The target is a Glyoxalase/Bleomycin resistance protein/Dioxygenase superfamily protein from Geodermatophilaceae.

Target sequence: MRAGDLYHVGIVTDDLDGVRDEMSELLGYEWTQEVTARTAVCLLGVDTALDLRLVYSRTTPRVELVASLPGNPVWTPAGGSGVHHLGYWSDDLAADRAELEERGFVAEALGQEPGGPAMWGYFAREGAPRIELVSRAMQEYMEQSWRA

Starting antibody Fv, numbered sequentially along each chain: VH: DVQLQESGPSLVKPSQTLSLTCSVTGDTNIFDQYSWIRKFPGNRLEYMGYVLFFDSPAYNPSLKSRISITRDTSKNQYYLDLNSVTTEDTATYYCANDNLLYWGQGTLVTVSA VL: DIVLTQSPATLSVTPGNSVSLSCRASQSVGNSLHWYQQKSHESPRLLIKYATTLESGIPSRFSGSGSGTDFTLSINSVETEDFGMYFCQQGISVLITFGGGTKLEIK

Every structure and binding effect described here is computed rather than measured.

The first step makes the substitutions heavy-chain Phe53→Ser and light-chain Val94→Phe. Phe53 rests against the target's helical Met138, Tyr141 and Met142, and Val94 against its Ala40 and Pro114. Predicted affinity decreases sharply, and the starting design remains the running best. No reliable binding mode emerges; either stripping a ring from a hydrophobic patch or crowding one into valine's space could be responsible.

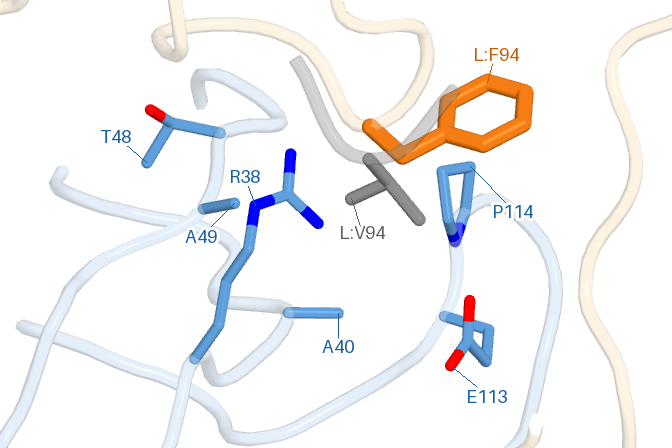
Light-chain Val94→Phe near target Arg38, Ala40 and Pro114, with the old side chain gray, the new one orange and target residues blue. Only one of the repeated predictions is pictured each time, with dashes for its possible hydrogen bonds; the discussion ignores those that don't recur across predictions.

Next, heavy-chain Phe53→Glu replaces the same ring, alongside light-chain Ile92→Val, where the backbone hydrogen-bonds to target Thr48 and Ala49. Computed binding goes far down, and the variant cannot be placed with confidence. Since valine could offer the same backbone bonds, the likelier cause is a carboxylate facing the nonpolar helical patch.

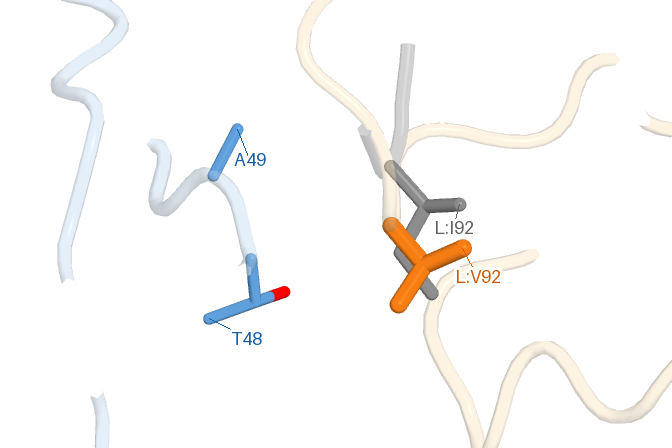
Light-chain Ile92→Val beside target Thr48 and Ala49.

Light-chain Ser93→Val and Ile96→Lys both alter neighbors of target Arg38, which bonds to the serine's backbone and lies against the isoleucine. The pair is predicted to destabilize the complex greatly. The resulting geometry is uncertain, but lysine may repel the arginine, and a branched valine may also strain the loop.

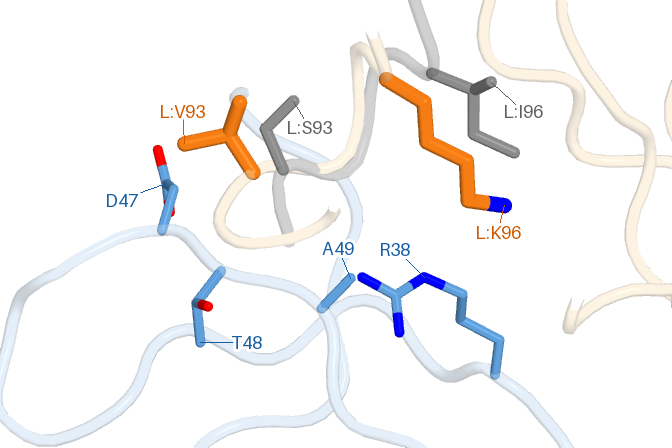
Light-chain Ser93→Val and Ile96→Lys with target Arg38, Asp47, Thr48 and Ala49.

The fourth step combines heavy-chain Phe31→Trp with light-chain Ser93→Ala. Phe31 touches target Val35 and Ser145, while Ser93 holds target Arg38 through its backbone. Predicted affinity is much higher, and this becomes the running best. Tryptophan keeps the old contacts, reaches target Tyr56 and Met142, and hydrogen-bonds to Ser145. Ala93 retains its bond to Arg38, and the backbone of light-chain Val94 adds another. The gain may come from the broader ring, a better-seated light-chain loop, or both.

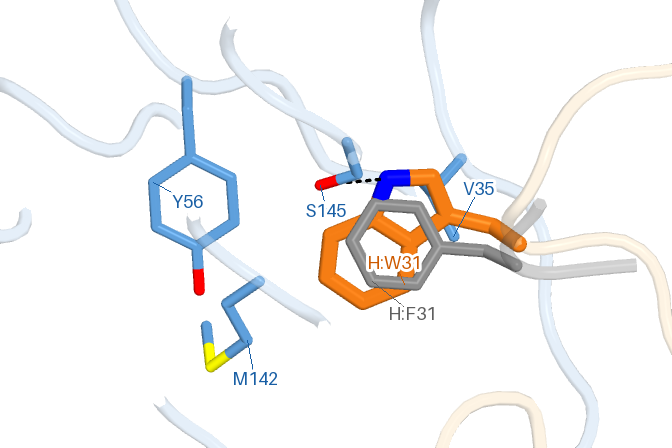
Heavy-chain Phe31→Trp among target Val35, Tyr56, Met142 and Ser145.

On this background come light-chain Tyr50→Phe and Ile96→Leu. The tyrosine hydrogen-bonds to target Asp51, and the isoleucine flanks target Arg38. Predicted affinity is far lower, with no dependable model of the complex. Phenylalanine lacks the hydroxyl that suits a carboxylate partner, a plausible cause, although leucine's different branching may contribute.

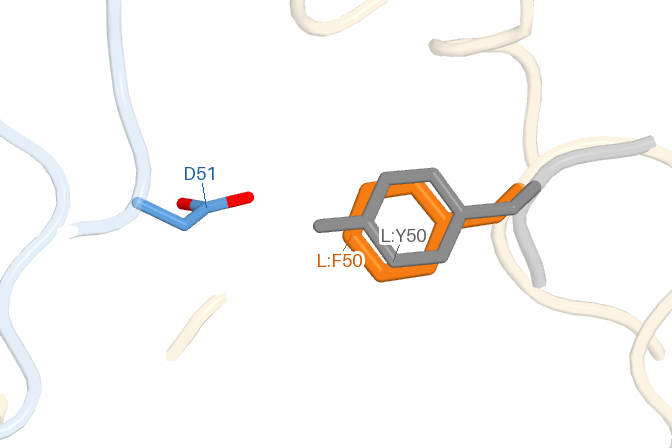
Light-chain Tyr50→Phe near target Asp51, with the variant superimposed on the earlier design's pose.

Heavy-chain Phe53→Arg and light-chain Tyr50→Leu then change the ring on the target's helical patch and the partner of its Asp51. Computed binding goes down steeply. Arg53 touches target Tyr141 but neither methionine, and Leu50 finds no lasting partner. Nearby, heavy-chain Asp55 loses Tyr141 and Phe54 loses target Met119, although Leu52 gains target Glu113. Both hydrophobic packing and polar anchoring appear to suffer.

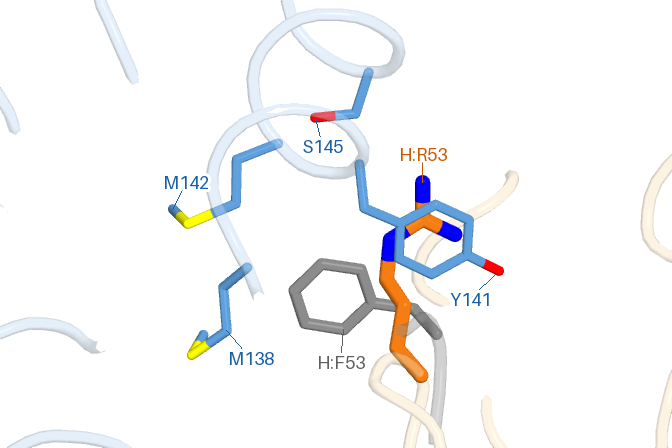
Heavy-chain Phe53→Arg with target Met138, Tyr141, Met142 and Ser145.

The seventh step makes heavy-chain Tyr50→Pro and Phe54→Tyr. This Tyr50 hydrogen-bonds to target Glu113, and Phe54 lies across target Met119, Met138 and Tyr141. Predicted affinity decreases greatly. Proline makes no persistent contact, Tyr54 keeps only Met119, and the bond from heavy-chain Asp55 to Tyr141 disappears. Proline may distort the strand leading into this loop, while the added hydroxyl may fit poorly against the helix.

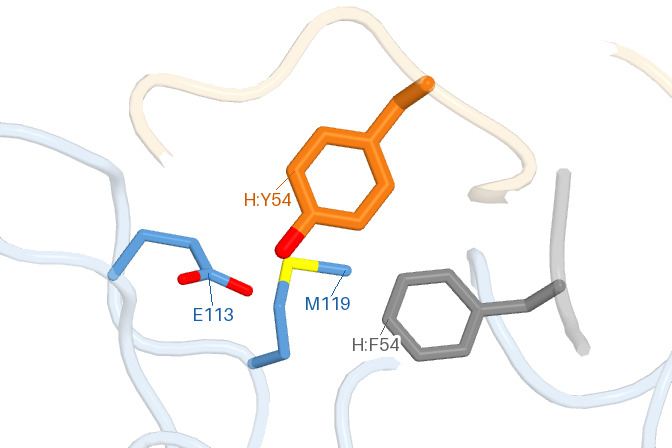
Heavy-chain Phe54→Tyr near target Glu113 and Met119, with the old binder superimposed on the new pose.

Heavy-chain Pro57→Lys, at a position without a regular target partner, is paired with light-chain Ile96→Met beside target Arg38. Predicted affinity increases, and both substitutions join the running best. Met96 still lies against Arg38, and Lys57 grazes target Glu113. Heavy-chain Trp31 trades target Tyr56 for Ala37 and Met138, while heavy-chain Ile30 gains target Tyr141 and loses Gln144. Flexible, uncharged methionine may mold to the arginine, and lysine may attract the glutamate, but their effects cannot be separated.

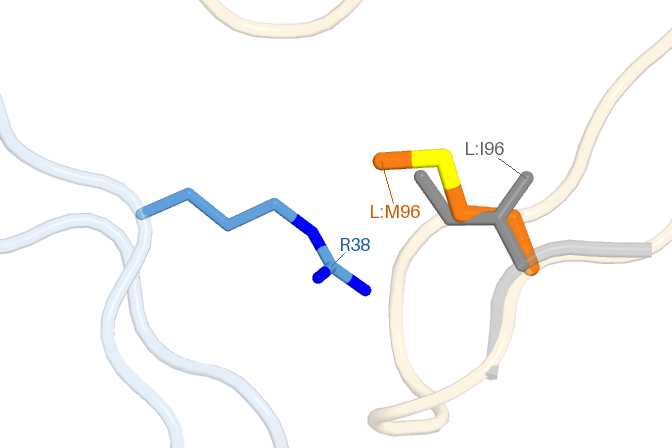
Light-chain Ile96→Met beside target Arg38.

The ninth step introduces heavy-chain Ile30→Arg and Phe53→Tyr. Both old residues now touch target Tyr141, and Ile30 also meets target Ser145. The combination is predicted to destabilize the complex severely, leaving its arrangement unresolved. Each substitution brings a polar group to the helical face, which may prefer nonpolar side chains at these positions.

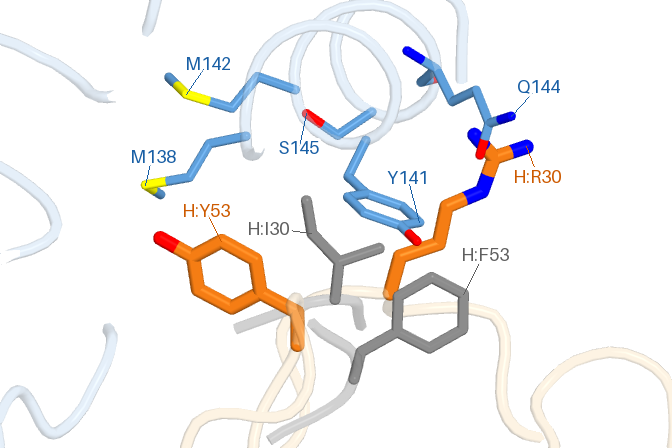
Heavy-chain Ile30→Arg and Phe53→Tyr near target Met138, Tyr141 and Ser145, with the variant overlaid on the earlier design's pose.

Heavy-chain Trp31→Phe comes next, with heavy-chain Ser56→Gly. Trp31 touches target Val35, Ala37, Met138 and Met142, whereas Ser56 only brushes target Glu113 and Met119. Predicted affinity is essentially unchanged, so the running best keeps tryptophan and serine. Phenylalanine preserves those ring contacts except Met138, and glycine stays close to Glu113. Unless glycine masks a loss, either aromatic seems adequate, which cautions against crediting the fourth step to tryptophan alone.

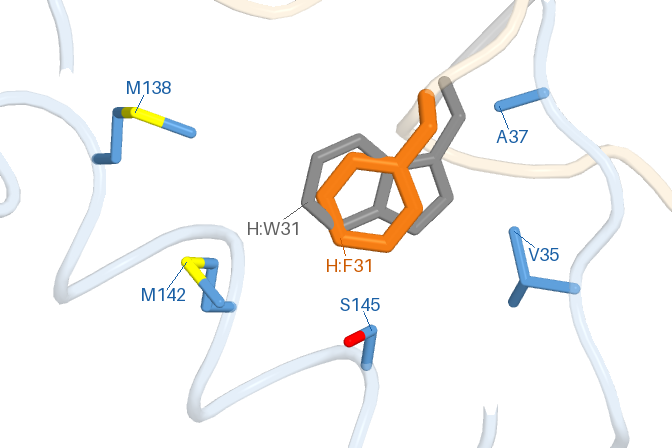
Heavy-chain Trp31→Phe among target Val35, Ala37, Met138, Met142 and Ser145.

In the eleventh step, heavy-chain Tyr50→Asn accompanies light-chain Gly91→Ser. The tyrosine both leans on and hydrogen-bonds to target Glu113, and the glycine's backbone bonds to target Arg38. Computed binding goes down by a wide margin. Ser91 preserves its bond, but Asn50 has no stable contact, and heavy-chain Gln33 loses a hydrogen bond to Arg38. Asparagine is probably too short to reach Glu113, though serine may also disturb the arginine's surroundings.

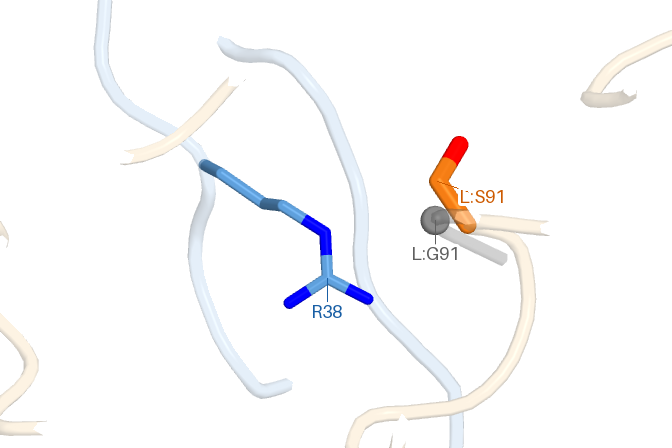
Light-chain Gly91→Ser beside target Arg38.

Light-chain Gly91→Arg changes that same backbone partner of target Arg38, now with heavy-chain Ser56→Pro at the fringe of target Glu113 and Met119. Predicted affinity is lower. Yet Arg91 keeps the backbone bond and adds side-chain contact with Arg38, while Pro56 settles against Met119. The contacts do not explain the decline; repulsion between the arginines or loop strain might.

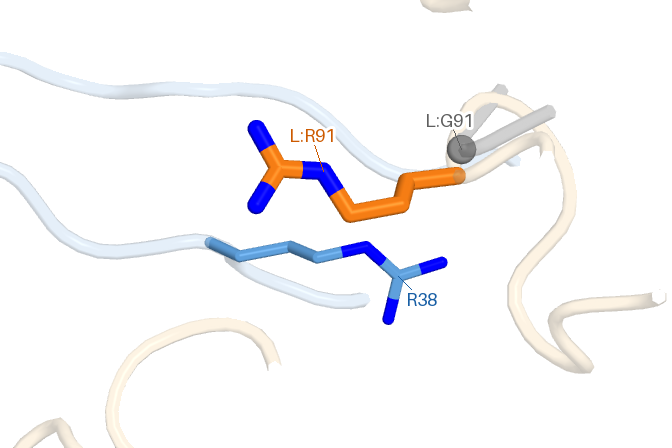
Light-chain Gly91→Arg with target Arg38.

The thirteenth step pairs heavy-chain Leu52→Ser with light-chain Ile92→Lys. Leu52 only skims target Glu113, and Ile92 uses its backbone to bond to target Thr48 and Ala49. Computed binding goes up, giving a new running best. Ser52 has no consistent target contact, and Lys92 keeps the backbone bonds. Heavy-chain Asn29 gains a bond to the backbone of target Thr36, and Trp31 shifts from target Met138 toward Leu54 and Tyr56. As neither new side chain adds a contact, the benefit may be indirect, perhaps through loop adjustment or better solvation.

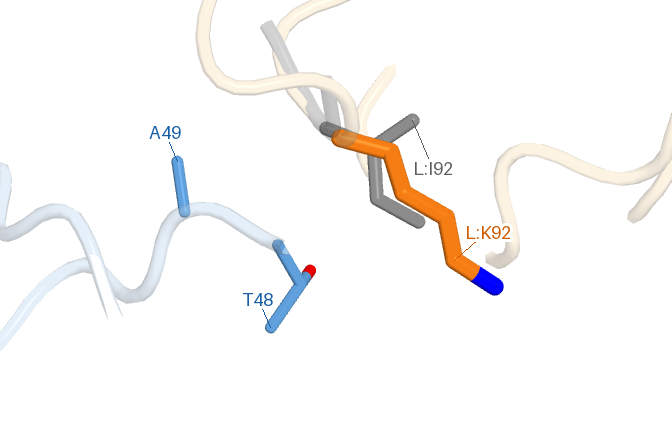
Light-chain Ile92→Lys beside target Thr48 and Ala49.

Heavy-chain Lys57→Leu and light-chain Gly91→Gln follow, altering a glancing neighbor of target Glu113 and a backbone partner of target Arg38. Predicted affinity decreases sharply, and no trustworthy pose is found. Losing the positive charge near Glu113 may matter. Every replacement of Gly91 has also accompanied a decline, suggesting a preference for glycine, though none was made alone.

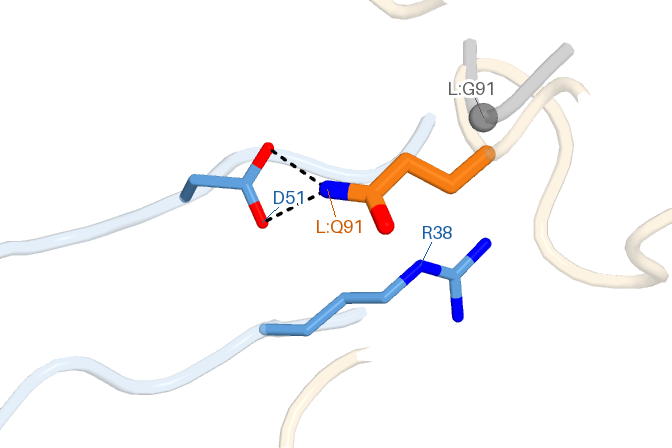
Light-chain Gly91→Gln near target Arg38 and Asp51.

The fifteenth step makes heavy-chain Asn29→His and Asp55→Glu. Asn29 hydrogen-bonds to the backbone and side chain of target Thr36, while Asp55 bonds to and rests on target Tyr141. Together they are predicted to destabilize the complex. His29 lies against target Val35 instead, Glu55 makes no sustained contact, and heavy-chain Trp31 loses target Ser145. These hydrogen bonds probably depend on side-chain length and shape, so preserving polarity or charge may not suffice.

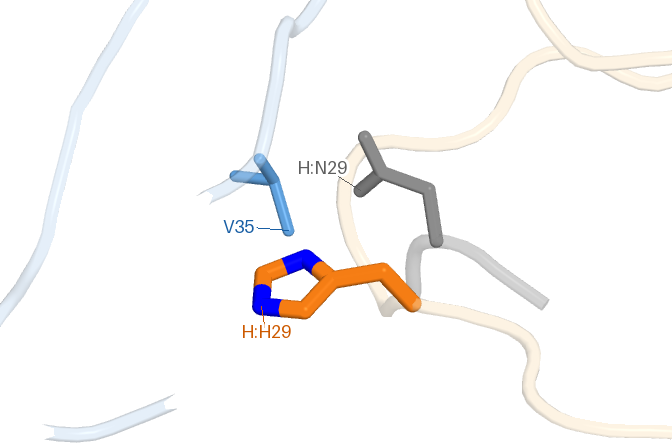
Heavy-chain Asn29→His near target Val35, with the old binder overlaid on the new pose.

Heavy-chain Asp32→Gly is then combined with light-chain Leu95→Lys. Asp32 makes only marginal contact with target Thr36, and Leu95 has no regular partner on the target. Predicted affinity is much lower, and the binding mode becomes uncertain. Direct contacts offer little explanation; these residues may instead support the antibody's loops or the pairing of its chains.

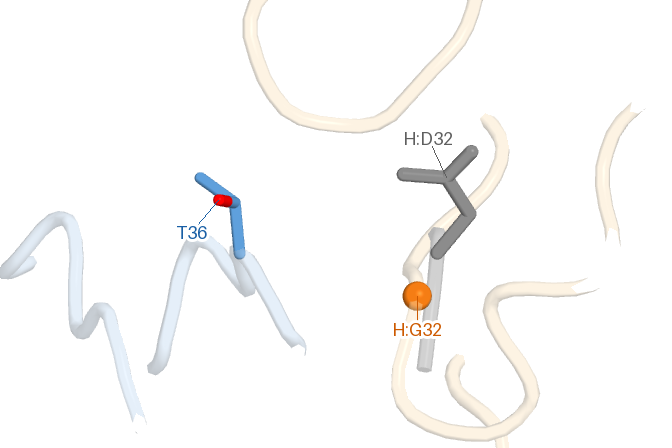
Heavy-chain Asp32→Gly beside target Thr36.

The seventeenth step makes heavy-chain Trp31→Val and Asp98→His. Trp31 spans target Val35, Ala37, Leu54, Tyr56, Met142 and Ser145, while Asp98 just reaches target Thr36. Computed binding goes far down. Val31 touches target Gln33 and Val35 and forms backbone bonds with Glu34 and Thr36, and His98 meets target Thr36, Ala37 and Asp51. Meanwhile, heavy-chain Asn29 loses its bond to the Thr36 backbone, and Ile30 leaves Ser145. Valine seems too small to bridge strands and helix, though histidine could also drive the rearrangement.

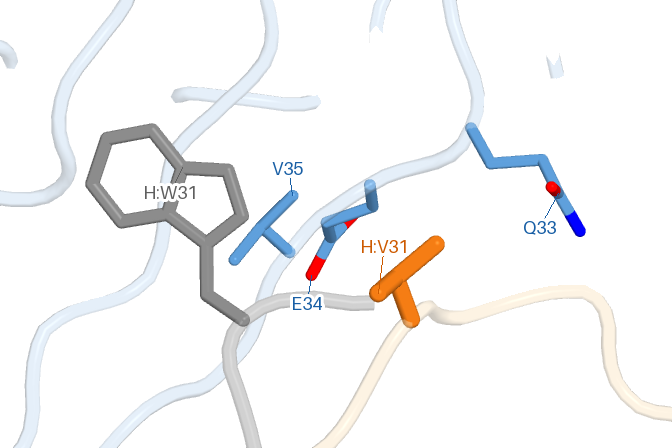
Heavy-chain Trp31→Val near target Gln33, Glu34 and Val35, with the old binder superimposed on the new pose.

The best design overall comes from the thirteenth step, with predicted affinity far higher than at the start. It carries heavy-chain Phe31→Trp, Leu52→Ser and Pro57→Lys, and light-chain Ile92→Lys, Ser93→Ala and Ile96→Met, and its interface is modelled with confidence.

Final sequence: VH: DVQLQESGPSLVKPSQTLSLTCSVTGDTNIWDQYSWIRKFPGNRLEYMGYVSFFDSKAYNPSLKSRISITRDTSKNQYYLDLNSVTTEDTATYYCANDNLLYWGQGTLVTVSA VL: DIVLTQSPATLSVTPGNSVSLSCRASQSVGNSLHWYQQKSHESPRLLIKYATTLESGIPSRFSGSGSGTDFTLSINSVETEDFGMYFCQQGKAVLMTFGGGTKLEIK

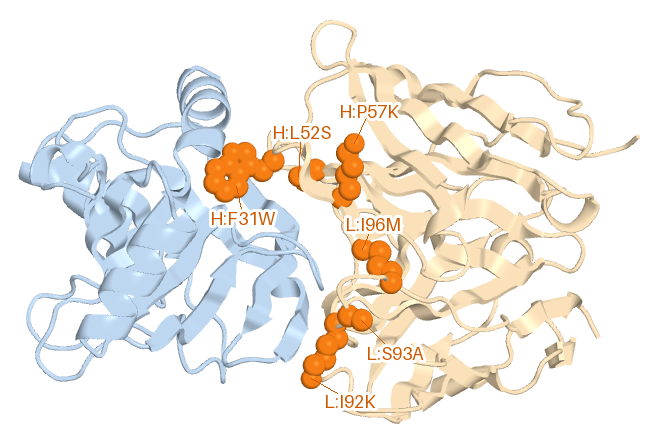
The whole final complex, with the target pale blue, the binder pale orange and side chains that differ from the start as orange spheres.

Against this target, the predictions favor aromatic and nonpolar side chains over the helical surface from Met138 to Ser145. Heavy-chain Ile30, Phe53 and Phe54 cover it, and tryptophan or phenylalanine at heavy-chain position 31 links it to the neighboring strands. Around that patch they favor hydrogen-bonding groups of suitable reach: heavy-chain Asn29 for target Thr36, heavy-chain Asp55 for target Tyr141, heavy-chain Tyr50 for target Glu113, and light-chain Tyr50 with heavy-chain Asn99 for target Asp51.

Target Arg38 is the other center of the modelled interface. It is held by the backbones of light-chain Gly91, Ala93 and Val94 and flanked by light-chain Met96 and heavy-chain Gln33 and Asn99. Here the predictions favor small residues at light-chain positions 91 and 93 and a flexible, neutral one at 96, while position 92 binds through its backbone and accommodates lysine. They disfavor polar or charged replacements of heavy-chain Phe53, removal of either Tyr50, and positive charge at light-chain positions 91 and 96. Because the substitutions all came in pairs, each preference at a single position remains an inference.